# Designing a minibinder for a DUF3572 protein

The target is a DUF3572 domain-containing protein from unclassified Rhodospirillaceae, or possibly one domain of it.

Target sequence: MPFLHLPTKTQRDEAETLALNIASFLFSEDERLATFLGTTGIDGSDLKRTLATTDVQIGILEYLLSREDFLLEFCELNNIDPEYPKTAATILSGERPNW

Starting binder: QKRIRLFQKVQRKALKGLRFMLKEFAESDEDDDEETKRSLMAKFLEHNFNILKEVIEEDDDDDVDEDEIEEIIQMLIEIAHVFFLILFFSSSSN

The two are predicted to dock like this:
Amino acid sequence: MPFLHLPTKTQRDEAETLALNIASFLFSEDERLATFLGTTGIDGSDLKRTLATTDVQIGILEYLLSREDFLLEFCELNNIDPEYPKTAATILSGERPNW
Amino acid sequence: QKRIRLFQKVQRKALKGLRFMLKEFAESDEDDDEETKRSLMAKFLEHNFNILKEVIEEDDDDDVDEDEIEEIIQMLIEIAHVFFLILFFSSSSN
């Protein structure tokens, strides 16, 4: 019988690392950064306090998922399964340990 | 094969360092002080340099491809640029 499994600390750490890798991709070109900020409405000044937070990291992952062009480009560049950013967003959304 | 593993190893270490520095900056009460921001940036750049140095020194192969090193350096610059933007893009709002 399969059991429901909550994300481990390691899985959450990897998901956070992926979110920061995506941030590096988004911020590496002015056009990608401007589109990200304009679409999400995030003030650039808020990033300094918030980029390390789970909420912003989920937002970065979900932004990438909403931009299929960027998603495919990022995943090809990093040689990862395009389903993994969705999995990472789910992992971070379930950050509460064990109910 | 070996080249991909080295690149990914360095990338992983640098992104974990970025995560650490972002949390340290977010917890800082002196986040508007330019000397503090420059010190944090220098600390992160030193971290990235030490990763690269460690990888080069610990490689058992006697041949580290110059193109591979350039790709790694470019990737480290991109990761450092994230922290640079965080520290200085928003610095004058106060």
């Amino acid at each position: 019988m399969p059991f429901l499994h909550l994300p481990t600390k390691t899985q959450r750490d990897e998901a956070e690392t992926l979110a920061l890798n995506i941030a590096s991709f988004l911020f590496s070109e002015d056009e990608r950064l401007a589109t990200f900020l304009g679409t999400t409405g995030i003030d650039g000044s808020d990033l300094k306090r918030t980029l390390a937070t789970t909420d912003v990291q989920i937002g970065i992952l979900e932004y990438l998922l909403s931009r299929e062009d960027f998603l495919l480009e990022f995943c090809e560049l990093n040689n990862i399964d395009p389903e993994y950013p969705k999995t990472a967003a789910t992992i971070l959304s379930g950050e509460r340990p064990n109910w | 094969q070996k080249r991909i593993r080295l690149f990914q190893k360095v990338q992983r270490k640098a992104l974990k360092g970025l995560r650490f520095m972002l949390k340290e900056f977010a917890e800082s009460d002196e986040d508007d002080d330019e000397e503090t921001k420059r010190s944090l940036m220098a600390k992160f750049l030193e971290h990235n340099f030490n990763i690269l140095k460690e990888v080069i020194e610990e490689d058992d192969d006697d041949d580290v491809d110059e193109d591979e090193i350039e790709e790694i350096i470019q990737m480290l610059i991109e990761i450092a640029h994230v922290f640079f933007l965080i520290l200085f893009f928003s610095s004058s709002s106060n």

All structures and outcomes here are computed predictions about the binding interface, not measurements.

## The third helix and the acidic loop

Q: Is predicted binding to the target enhanced by I79T in the binder?

A: No, it is greatly diminished. I79, on the binder's third helix, only grazes target S24, and with threonine there the complex can't be modelled with confidence. So light a contact doesn't explain so large a loss. Perhaps isoleucine supports the binder's own fold, a job that smaller, more polar threonine would do less well. The starting design remains the current lead.

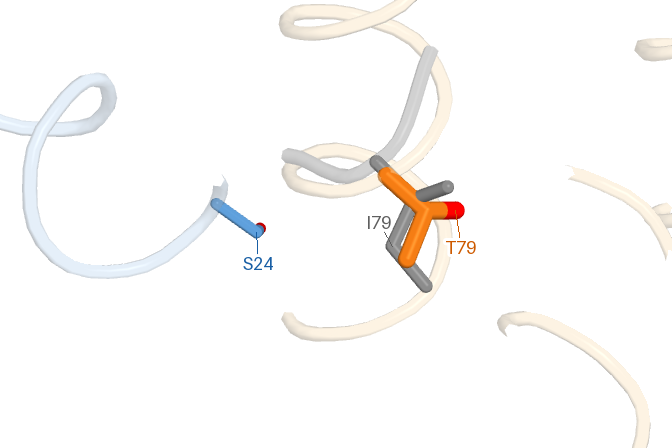
Binder I79T beside target S24, with the old side chain gray, the new one orange and the target's residues blue. Throughout, dashed lines are the polar contacts of just the one model drawn; the text follows the consensus of the predictions, so the two can differ.

Q: Does D31N make this binder stickier in the model?

A: No, it is predicted to be about equally sticky. D31, in an acidic binder loop, forms salt bridges with target K48 and R49. Asparagine has a similar shape but no charge, and keeps no lasting contact. The bridges seem dispensable, perhaps because neighboring binder D32 still pairs with K48. The substitution is not kept.

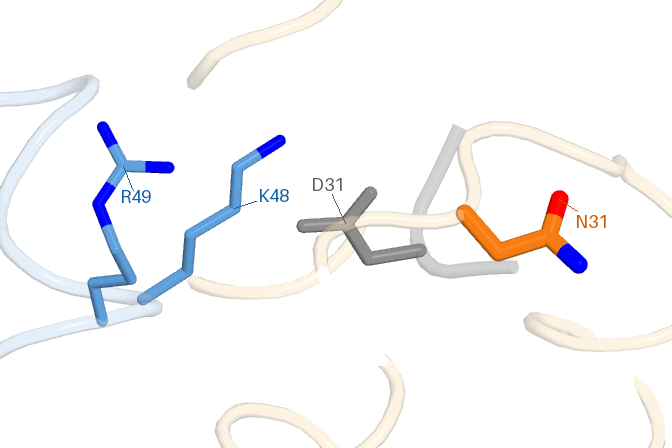
Binder D31N with target K48 and R49.

## The first helix and the loops

Q: Is K23S together with S90P predicted to be beneficial, detrimental or neutral?

A: Detrimental. K23, on the binder's first helix, rests against target A52, while S90, just past the third helix, touches target S45. Neither replacement holds a contact. Serine lacks lysine's reach and proline restricts the backbone, so either could be responsible. Both are dropped.

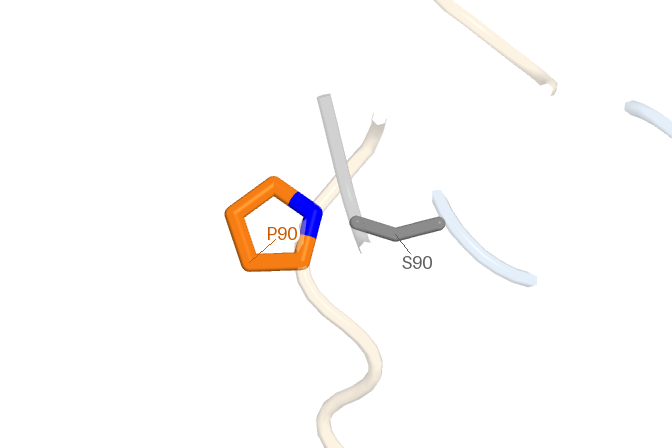
Binder S90P, with the old binder laid onto the new pose and no target residue near enough to draw.

Q: What happens to predicted binding if we go with L15E and L22S?

A: It gets weaker. Both leucines lie on the binder's first helix: L15 nestles against target T17, L20 and N21, and L22 against target L20 and L51. E15 keeps only T17, and S22 just brushes L20.

The binder also shifts. Its R19 gains a hydrogen bond to target T17 but loses its salt bridge to E16 and its contact with L20. Binder Q11 lets go of target N21, while binder L85 and F89 pick up target S24 and F27, respectively. Polar side chains probably make poor cover for the greasy patch around L20, though we can't divide the blame. The current lead stays.

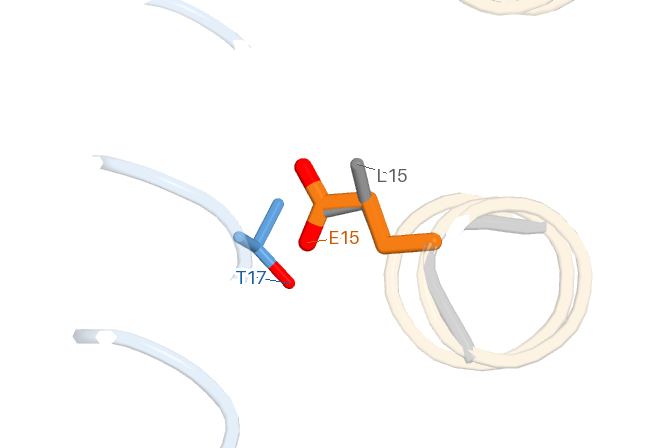
Binder L15E near target T17, with the old binder laid onto the new pose.

Q: Is predicted binding diminished in the L15A variant?

A: Yes, severely. Binder L15 loses most of its side chain, and no reliable binding arrangement emerges. Alanine is nonpolar and suits a helix, so the likely problem is size: a methyl group can't cover target T17, L20 and N21 as leucine does. L15 stays.

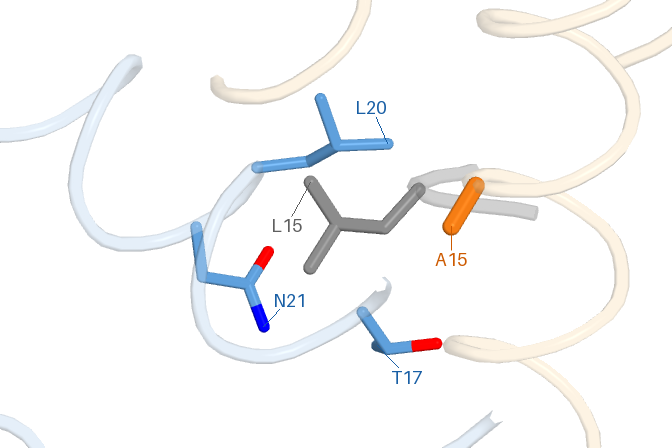
Binder L15A with target T17, L20 and N21.

Q: Is predicted binding enhanced by R19Y?

A: No, it is sharply diminished. R19, on the binder's first helix, makes salt bridges to target D13 and E16 and lies against E16 and L20. With tyrosine, the binder's placement becomes uncertain. An aromatic ring offers plenty of surface but no positive charge, which is probably what this acidic patch needs. R19 stays.

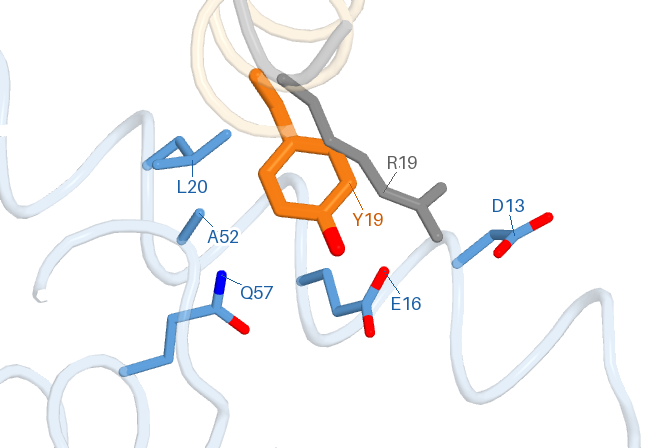
Binder R19Y with target D13, E16, L20, A52 and Q57.

Q: Does combining K23S with D31I make the modelled binder stickier?

A: No, less sticky. Binder S23 again loses the contact with target A52. In the loop, I31 leans on target K48 but can't replace aspartate's salt bridges to K48 and R49. A new hydrogen bond from binder Q8 to the backbone of target N78 doesn't rescue the design. K23S has now appeared in two weaker variants, but without a trial of its own it is only a suspect. Neither substitution is kept.

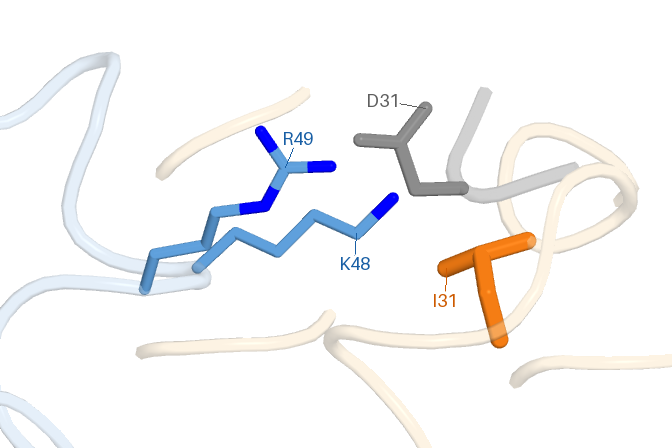
Binder D31I with target K48 and R49.

## Around target N21 and S24

Q: Choose one label for the predicted effect of Q11H: beneficial, detrimental or neutral.

A: Detrimental, and strongly so. Q11, early in the binder's first helix, hydrogen-bonds to target N21. The histidine variant yields no trustworthy complex. Histidine can form hydrogen bonds too, but its shorter, stiffer side chain may be unable to place them where glutamine does. The current lead is unchanged.

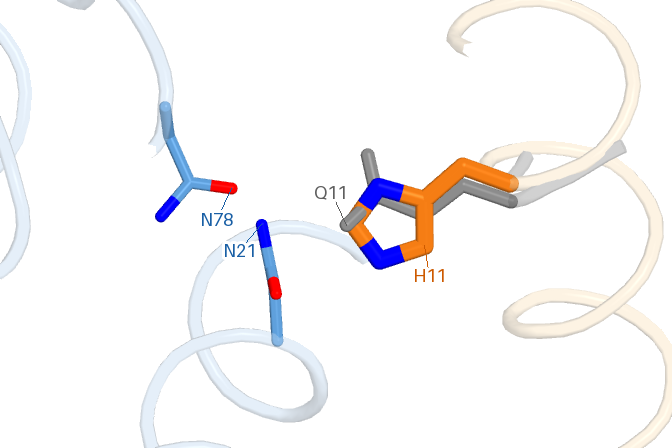
Binder Q11H with target N21 and N78.

Q: What happens to predicted binding with V82I?

A: It gets much weaker. V82, on the binder's third helix, sits against target S24 and F27. Isoleucine adds just one carbon, yet the binder no longer settles convincingly on the target. That suggests a snug site where even a little extra hydrophobic bulk gets in the way. V82 stays.

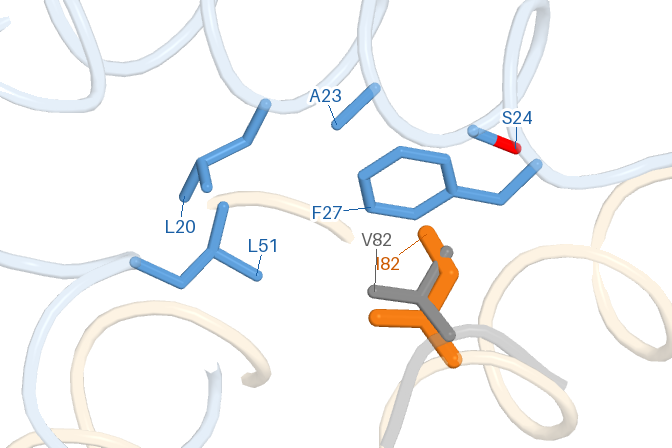
Binder V82I with target L20, A23, S24, F27 and L51.

Q: Is predicted binding diminished by Q11Y together with R12K?

A: Yes, drastically. On the binder's first helix, Q11 supplies the hydrogen bond to target N21, whereas R12 has no stable partner in the current lead. The variant can't be placed with confidence. After Q11H, another ring at position 11 looks the likelier cause, though the charge-preserving R12K can't be cleared. Both are discarded.

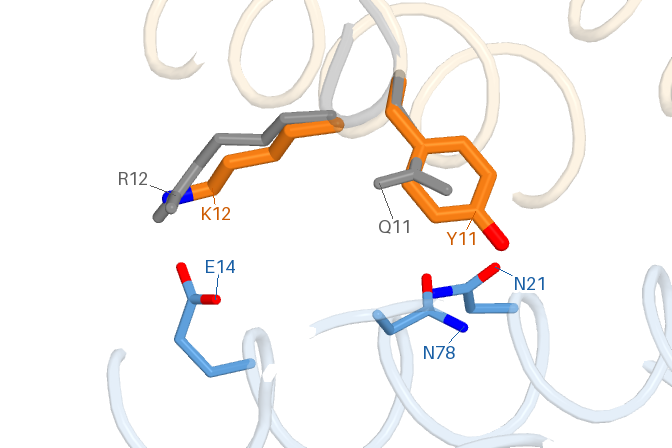
Binder Q11Y and R12K with target E14, N21 and N78, the variant laid onto the earlier design's pose.

## The charged patches and the third helix

Q: Is predicted binding enhanced by D31P?

A: No, diminished. Proline gives up the binder loop's salt bridges from position 31 to target K48 and R49, and makes no lasting contact in return. Asparagine lost the same bridges at no apparent cost, so charge alone can't explain this. Proline's rigid backbone may bend the loop unfavorably. D31 stays.

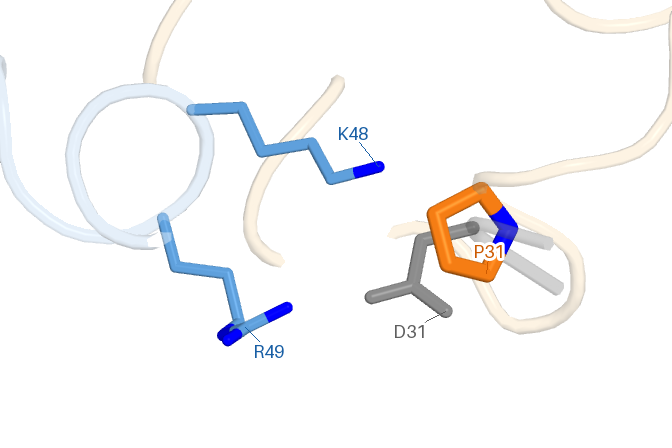
Binder D31P with target K48 and R49.

Q: Does R19L make the binder stickier in the prediction?

A: No, far less sticky. The model finds no dependable fit. Leucine might suit target L20, but it can't reproduce binder R19's salt bridges to target D13 and E16. With both an aromatic and an aliphatic replacement faring badly, a long, positively charged side chain looks important here. The current lead holds.

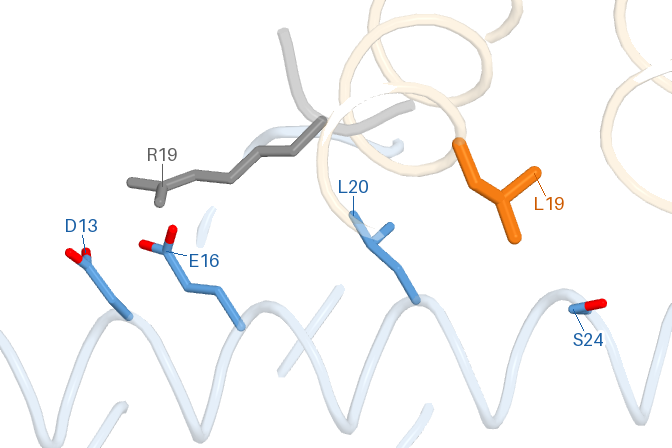
Binder R19L with target D13, E16, L20 and S24, the variant laid onto the earlier design's pose.

Q: Which label fits the prediction for I79A with S90M: beneficial, detrimental or neutral?

A: Detrimental, by a wide margin. Binder I79 skims target S24 and binder S90 meets target S45 in the current lead, but the variant's arrangement is too uncertain to read. Shrinking I79 echoes the I79T result and may again disturb the binder's own packing. The longer methionine could also crowd the area near S45. Neither is carried forward.

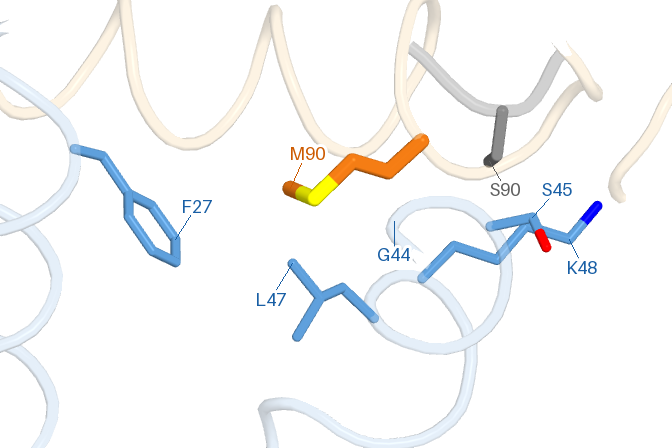
Binder S90M with target F27, G44, S45, L47 and K48, the variant laid onto the earlier design's pose.

Q: What happens to predicted binding if we go with K23R and E78P?

A: It improves. On the binder's first helix, position 23 trades its contact with target A52 for a salt bridge to target E16, joining R19 at the acidic patch. On the third helix, E78 hardly reached target S24, while proline sits right against it. Arginine's reach and proline's compact, nonpolar ring could each help, and this trial can't separate them. The variant becomes the current lead.

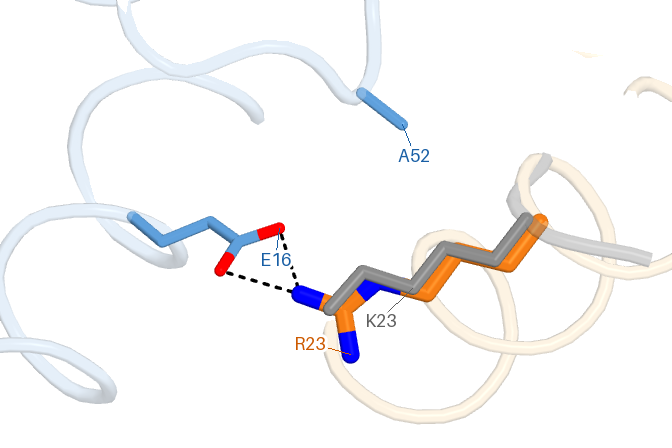
Binder K23R with target E16 and A52.

## The first helix along target T17 and N21

Q: Is predicted binding diminished by L15I together with K16Y?

A: Yes, diminished. Binder I15 touches the same target residues as leucine did: T17, L20 and N21. Binder K16 only skimmed target T17, and tyrosine lightly brushes both D13 and T17. Binder Q11 even gains some packing against N21, so the contacts don't explain the decline. Isoleucine's branching may suit the helix less well, or the lost positive charge may matter. Neither substitution is kept.

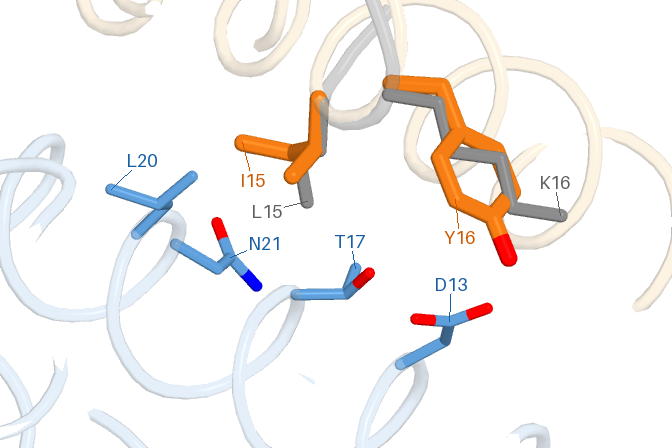
Binder L15I and K16Y with target D13, T17, L20 and N21.

Q: Is predicted binding enhanced by Q11K?

A: No, it is essentially unaltered. In the current lead, binder Q11 hydrogen-bonds to target N21 and N78. Lysine keeps those bonds and also lies against N21. A flexible hydrogen-bond donor seems to suit this spot better than a ring, although the rings were tried on the earlier lead. Q11 is retained.

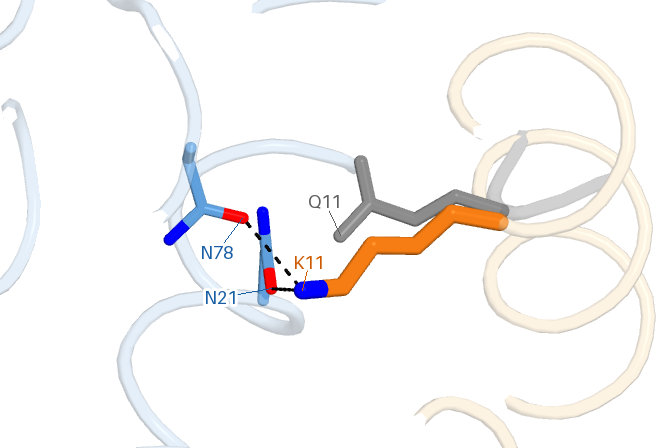
Binder Q11K with target N21 and N78.

## Near target K48 and the acidic patch

Q: Does I86A make the modelled binder stickier?

A: Yes, stickier. I86, on the binder's third helix, presses against target L47, K48 and L51, while alanine keeps only K48. Elsewhere, though, binder A26 now meets target R49, and binder V82 reaches target A23. The isoleucine may have been propping the surfaces apart, so that trimming it lets other residues settle closer. I86A joins K23R and E78P in the current lead.

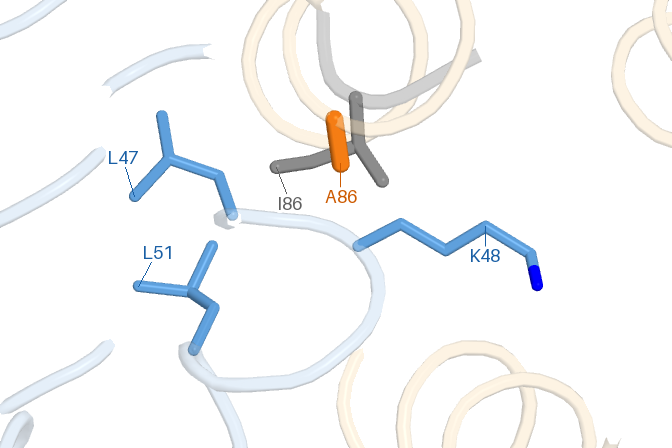
Binder I86A with target L47, K48 and L51.

Q: Is the predicted effect of K16R beneficial, detrimental or neutral?

A: Neutral. Lysine and arginine at this first-helix position of the binder both just graze target T17, and both are positively charged. Neighboring binder R12 loses a salt bridge to target E14, with little apparent net effect. K16 stays.

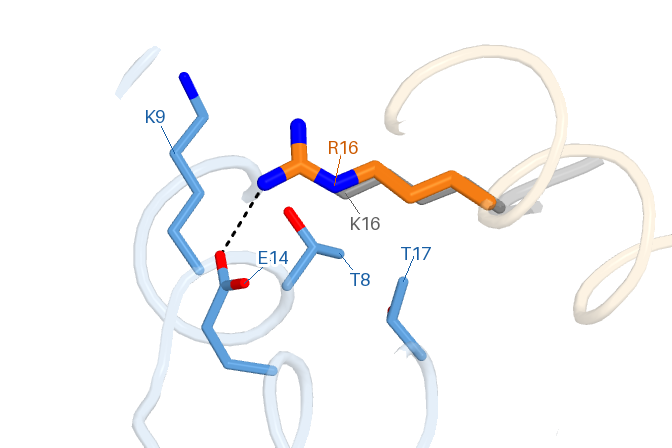
Binder K16R with target T8, K9, E14 and T17.

Q: What happens to predicted binding with R23A and A86S?

A: It gets weaker. Alanine at binder position 23 gives up the salt bridge to target E16, while binder S86 still touches target K48. Binder R19 gains a hydrogen bond to target T17 and binder F89 reaches target L47, but binder L22 and L85 lose target L51 and F27, respectively. The missing bridge is a plausible cause, as is a polar hydroxyl near a nonpolar patch. Both substitutions are dropped.

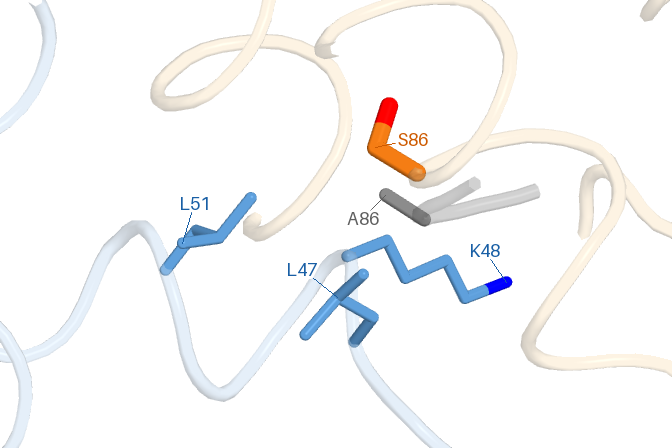
Binder A86S with target L47, K48 and L51.

## What this target wants

The best design carries K23R, E78P and I86A. It is predicted to bind far better than the starting binder, with a confidently modelled interface.

Final binder: QKRIRLFQKVQRKALKGLRFMLREFAESDEDDDEETKRSLMAKFLEHNFNILKEVIEEDDDDDVDEDEIEEIIQMLIPIAHVFFLALFFSSSSN

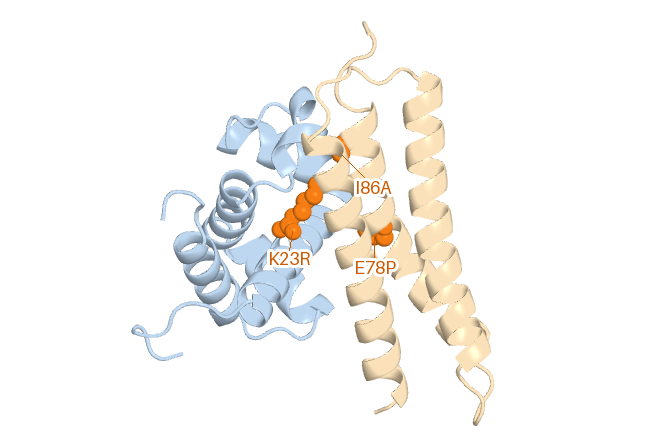
The whole final complex, with the target pale blue, the binder pale orange and the side chains that differ from the start as orange spheres.

On the binder's first helix, the predictions favor leucines at 15 and 22 around target L20, and a flexible hydrogen-bond donor, glutamine or lysine, at 11 facing target N21 and N78. They favor arginine at 19 against target D13 and E16. Arginine at 23 also pairs with E16, though its benefit was only seen alongside E78P.

On the third helix, they favor a close fit over bulk: proline at 78 against target S24, valine at 82 against A23, S24 and F27, and alanine at 86 beside K48. Binder H81, L85 and F89 add contacts around target F27, L37 and G44, and binder D32 pairs with target K48, but none of these was varied.

The predictions argue against rings at binder position 11, a small residue at 15, uncharged replacements at 19, proline at 31 and extra bulk at 82. They also caution against shrinking I79, which seems to matter much more than its faint contact with the target suggests.